Engineer: The target is a heavy-metal-associated domain-containing protein from Flavobacteriaceae: MRKLATLKNFKTAEGRKIISRNLPRIKDIVILDMDVENSTITFLHANKAALERVKSDLKCLGFPICDLQDQNKKSFVSKKNQLINS

The starting nanobody is: QVQLQESGGGLVQAGGSLRLSCAASGTIDGTDLMGWYRQAPGKEREFVATIDSAGRTIYADSVKGRFTISRDNAKNTVYLQMNSLKPEDTAVYYCAVIRRRFSSRGQLDDYWGQGTQVTVSS

Predicted complex (target, then binder):
Amino acid sequence: MRKLATLKNFKTAEGRKIISRNLPRIKDIVILDMDVENSTITFLHANKAALERVKSDLKCLGFPICDLQDQNKKSFVSKKNQLINS
Amino acid sequence: QVQLQESGGGLVQAGGSLRLSCAASGTIDGTDLMGWYRQAPGKEREFVATIDSAGRTIYADSVKGRFTISRDNAKNTVYLQMNSLKPEDTAVYYCAVIRRRFSSRGQLDDYWGQGTQVTVSS
């Protein structure tokens, strides 16, 4: 299952380094993306137990989830931000 | 651009085996995931398995112990060995390349194949 999680306190590259160092230790998950600008991570989890472990570990690291959305639909082609931002 | 070509689907009796292959062409980042999803008639697409470039694997609980994903990085090809097949495994199986990004922009690009039909008769 693919999830998009919004994290509290996740606004810096230091937070990204902490999560990158620690969260991949959890079995049955893969981190797909970390977006510091939007305070989100996207990840796959193989089962409910893995999801609960992600929630628990993020809380312990200081980045608790404040919003969690399913991303099972094919929707990951983002807007072409270069045209919008330039 | 990544183009994906699945092969190996077909009709098999319950208890049988099939091996799916998916060759990717185009540019693949060494950190990208390759994997398999499936969709049964009238159901949502579901995760089956992924493998990263280091060989780390994740399986859905429904296929653990029966399916094995493997990857040939030199050929950008992923395989799914399906053993002990059940009628519940009947679905269209899609190969996917999932780009991993740790950028502040948060862009994710998924590439999907056309799908290959797997039918398991009782």

Analyst: All structures and outcomes here are computed by a model, not measured.

Engineer: What does Thr31Asn do in the binder's CDR1?

Analyst: It ranks about the same, so the starting design remains the parent sequence. Neither version is placed reliably on the target, leaving no contacts to compare.

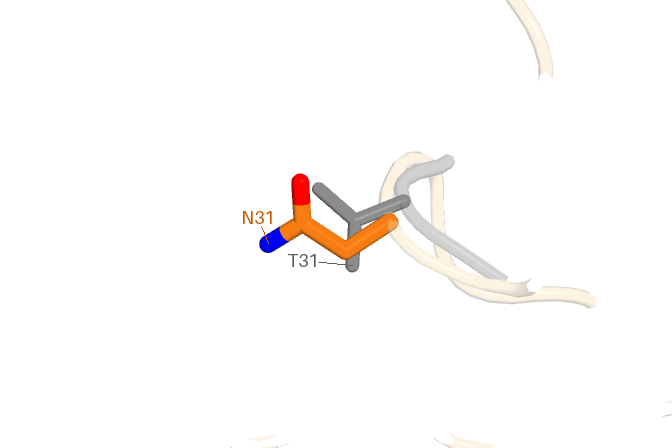
Thr31Asn, with the old binder overlaid on the new pose, shows the old side chain in gray and the new in orange, with no target residue (blue in close-ups) near enough to draw. The close-ups each come from a single predicted structure, whose polar contacts are dashed; the text goes by what most predictions agree on, which may be fewer bonds.

Engineer: And Ile58Leu + Ser103Gly + Asp109Arg?

Analyst: This mutant comes out ahead in the prediction and becomes the parent sequence. A defined pose appears, with Leu58 in CDR2 resting against target Asp28, Ile29, Val30 and Leu44. In CDR3, Gly103 grazes target Arg16, while Arg109 has no consistent partner. Leucine plausibly suits that largely hydrophobic patch, but the three changes share the credit.

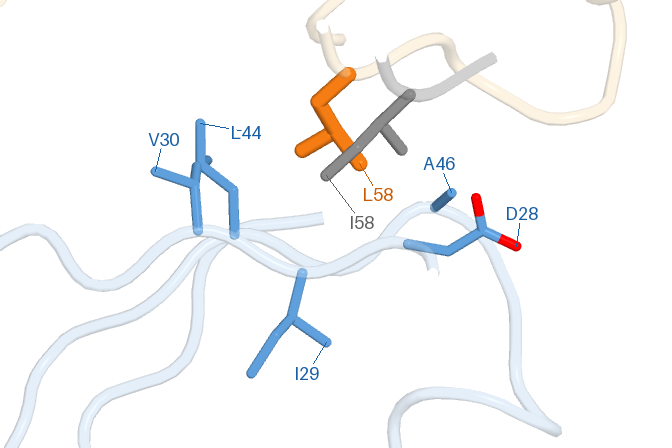
Ile58Leu beside target Asp28, Ile29, Val30 and Leu44.

Engineer: How about Leu58Val + Arg100Val?

Analyst: It ranks far worse, with no reliable pose. Valine shortens the side chain at 58 and replaces a CDR3 arginine that hydrogen-bonds to the backbone of target Ile31 and lies against target Leu32. A valine side chain cannot make that bond, though either change could be responsible.

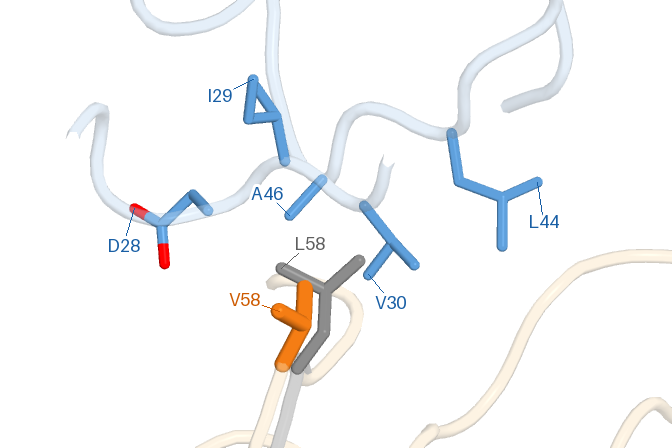
Leu58Val with target Asp28, Ile29, Val30 and Leu44.

Engineer: What happens with Arg105Ser alone?

Analyst: The modelled interface deteriorates. Neither residue at this CDR3 position steadily touches the target. Binder Phe47 loses its contact with target Ala46, but that is no clear explanation.

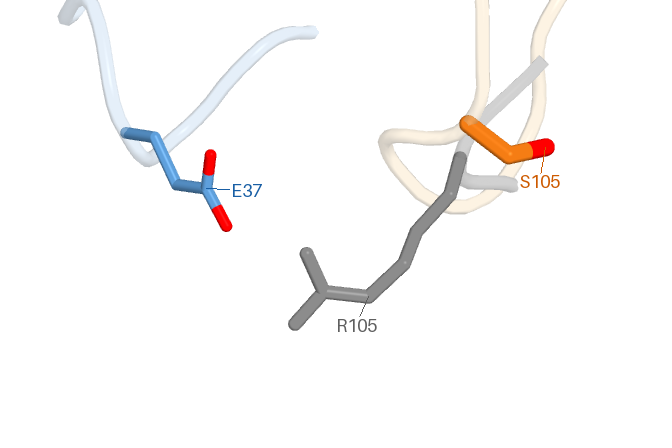
Arg105Ser near target Glu37.

Engineer: What about Leu33Val + Leu58Tyr + Tyr59Ile?

Analyst: The combination is computed to be unfavorable, and the pose becomes uncertain. In the parent sequence, CDR1's Leu33 meets target Val30, as does Leu58, while Tyr59 only brushes target Ala46. Valine may fall short or the new tyrosine may crowd the patch; their effects are not separated.

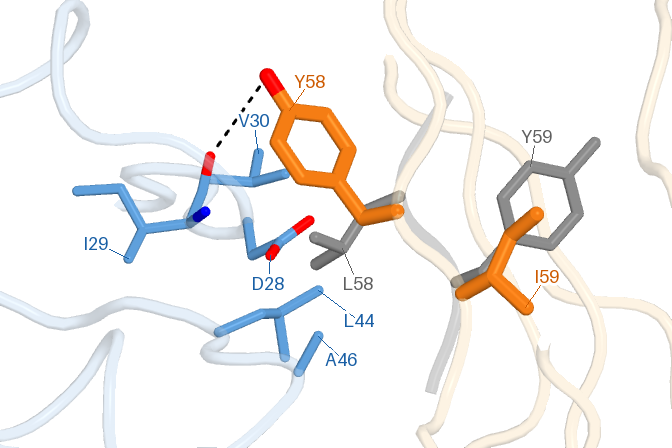
Leu58Tyr + Tyr59Ile beside target Val30, Leu44 and Ala46.

Engineer: And Leu33Ser by itself?

Analyst: It falls far behind in the prediction, with no dependable placement. Small, polar serine probably cannot replace leucine's hydrophobic cover over Val30, on a target strand. Here the loss traces to a single position.

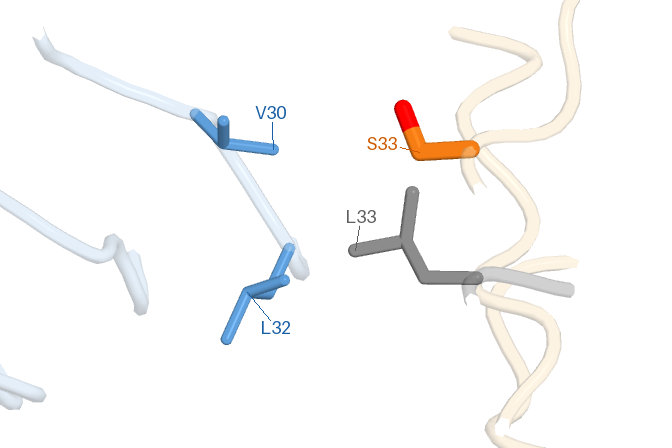
Leu33Ser with target Val30 and Leu32.

Engineer: How does Leu58Lys + Leu108Ile fare?

Analyst: It ranks worse, and the pose is unresolved. Leu108 in CDR3 normally sits against target Leu32, Asp33 and Thr42. Isoleucine branches closer to the backbone and may fit there less well, while lysine brings a charge to a mostly nonpolar patch, albeit near target Asp28. Either could contribute.

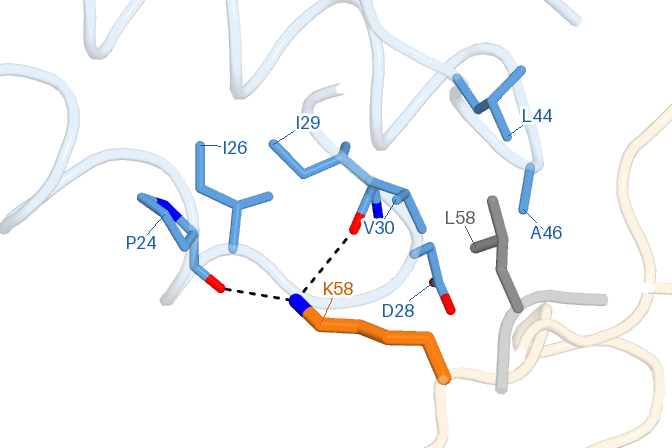
Leu58Lys among target Asp28, Ile29, Val30 and Leu44.

Engineer: What does Ile98Tyr do?

Analyst: It comes out behind in the prediction. Ile98 in CDR3 contacts target Leu32, and with tyrosine the binder has no settled position. The larger ring and its hydroxyl may be hard to accommodate there.

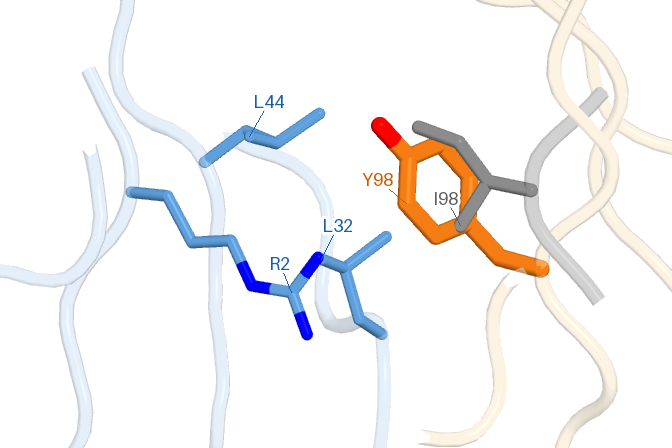
Ile98Tyr near target Arg2, Leu32 and Leu44.

Engineer: And Thr31Asp + Ala54Gly + Gly103Asp?

Analyst: The modelled interface deteriorates sharply, leaving no trustworthy pose. Binder Thr31 and Ala54 have no stable contacts, and Gly103 only skims target Arg16, so lost contacts explain little. Added negative charge or altered loop flexibility might matter.

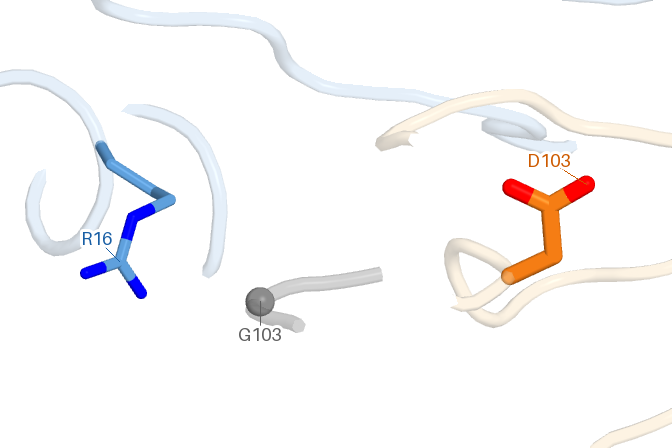
Gly103Asp near target Arg16, with the mutant overlaid on the earlier design's pose.

Engineer: What about Thr57Pro + Gly103Thr + Arg105Asp?

Analyst: The ranking is essentially unchanged, and the parent sequence stays. None of the new residues holds a target contact. The light touch on target Arg16 disappears, as does binder Phe47's contact with target Ala46, suggesting that neither is essential.

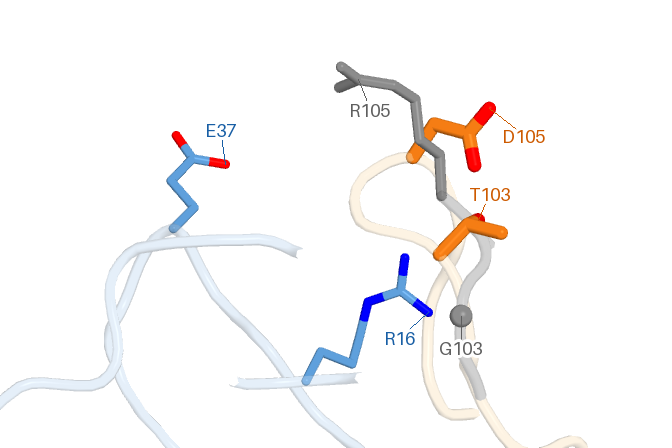
Gly103Thr + Arg105Asp with target Arg16 and Glu37.

Engineer: How does Leu108His compare?

Analyst: It is computed to be unfavorable. Leucine's packing against target Leu32, Asp33 and Thr42 gives way to an uncertain pose. A flat, polar imidazole is probably a poor substitute for an aliphatic side chain on this strand surface.

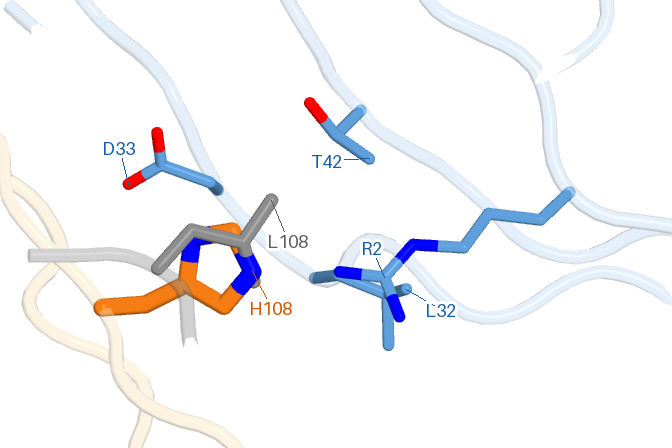
Leu108His beside target Leu32, Asp33 and Thr42.

Engineer: And Leu58Phe + Leu108Val?

Analyst: This mutant ranks worse and cannot be placed with confidence. Both contacting leucines are replaced by other hydrophobic residues, one larger and one smaller. That suggests shape matters as well as hydrophobicity at one or both sites.

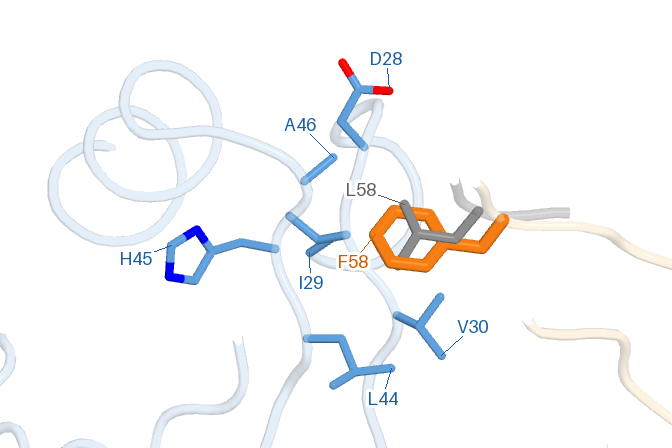
Leu58Phe with target Asp28, Ile29, Val30 and Leu44.

Engineer: What happens with Phe102Leu?

Analyst: The modelled interface improves, and this becomes the parent sequence. Both side chains at this CDR3 position lie against target Ile31 and Met34, so the smaller, more flexible leucine may simply fit the same nonpolar surface better. The gain comes despite binder Phe47 losing contact with target Ala46.

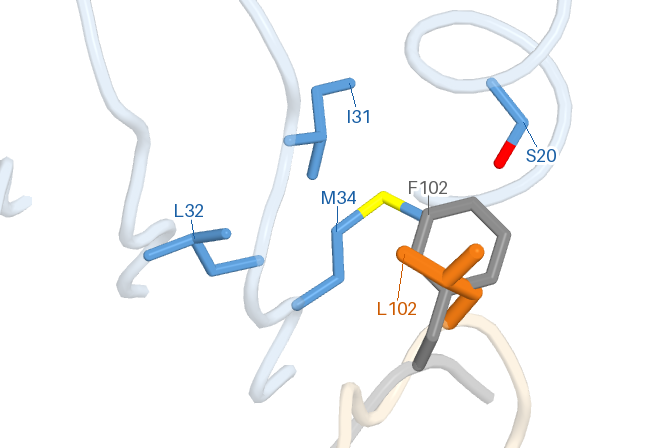
Phe102Leu beside target Ile31 and Met34.

Engineer: What about Gly30Ile + Arg105Glu?

Analyst: It ranks better, and both changes enter the parent sequence. Neither position, in CDR1 or CDR3, makes a lasting target contact before or after, so contacts do not explain the gain. Loop shape or overall charge could be involved.

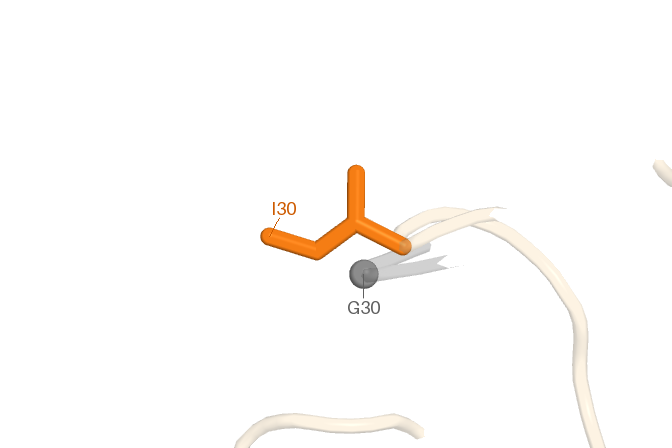
Gly30Ile, with no target residue close enough to draw.

Engineer: How does Tyr59His + Ser104Tyr do?

Analyst: It comes out behind in the prediction. His59 brushes target Ala46 just as tyrosine does. Where Ser104 grazes target Arg16, Tyr104 rests against both it and target Ala13, and binder Asp61 gains a backbone-to-backbone hydrogen bond with target Ala46. These contacts do not explain the decline, and they show that more contact need not rank better.

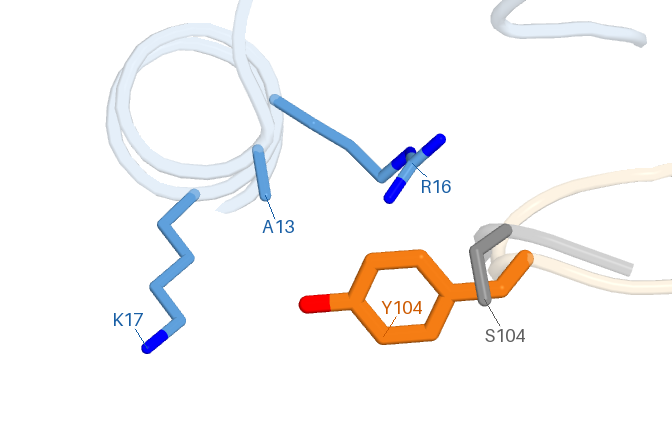
Ser104Tyr with target Ala13, Arg16 and Lys17.

Engineer: And Arg100Ala + Gly103Met + Arg109Glu?

Analyst: It is computed to be strongly unfavorable, with no reliable pose. Alanine removes the side chain that bonds to target Ile31's backbone and lies on target Leu32. Binder Gly103 only skims target Arg16 and Met34, and Arg109 grazes target Leu83. Both mutants lacking Arg100 fall far behind, which implicates it, although neither isolates it.

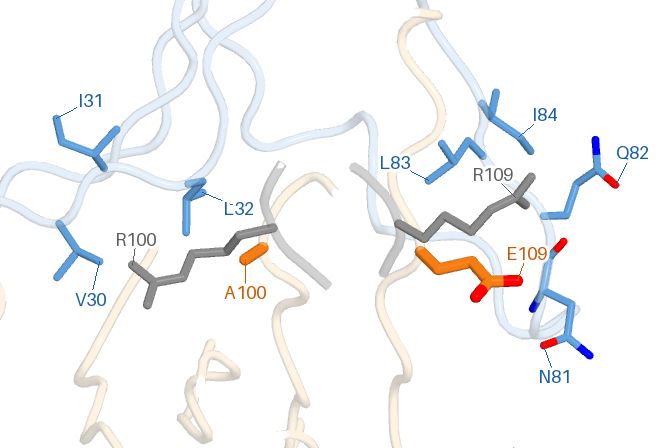
Arg100Ala + Arg109Glu near target Ile31, Leu32 and Leu83.

Engineer: Which design is best overall?

Analyst: The one carrying Gly30Ile + Ile58Leu + Phe102Leu + Ser103Gly + Arg105Glu + Asp109Arg. It ranks far better than the start, with a moderately confident predicted interface.

Its sequence is: QVQLQESGGGLVQAGGSLRLSCAASGTIDITDLMGWYRQAPGKEREFVATIDSAGRTLYADSVKGRFTISRDNAKNTVYLQMNSLKPEDTAVYYCAVIRRRLGSEGQLRDYWGQGTQVTVSS

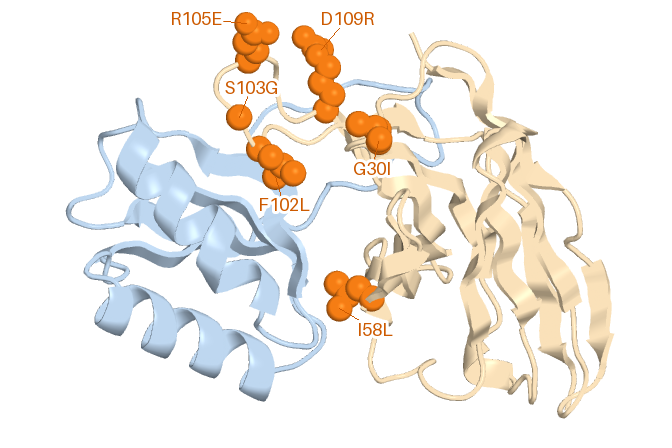
The whole final complex, with the target pale blue, the binder pale orange and side chains that differ from the start as orange spheres.

Engineer: What does this target want from a binder?

Analyst: The predictions favor aliphatic side chains on the target's strands: binder Leu33 on target Val30, Leu58 on Ile29, Val30 and Leu44, Leu102 on Ile31 and Met34, and Leu108 on Leu32 and Thr42. At binder position 98 they prefer isoleucine to tyrosine.

They also favor keeping binder Arg100, with its hydrogen bond to the target backbone. Other modelled polar contacts surround this core, though no mutant tests them. Binder Arg101 pairs its backbone with target Leu32 and Met34 and forms salt bridges with target Asp33 and Asp35. Binder Arg56 bonds to the backbone of target Pro24 and Ile29, while binder Lys64 and Asp110 form salt bridges with target Asp28 and Arg2, respectively.

The predictions disfavor serine at binder position 33, histidine at 108 and, for unclear reasons, serine at 105. Judging from combined changes only, they also argue against replacing Arg100 with a small nonpolar residue or making Leu58 smaller, aromatic or positively charged.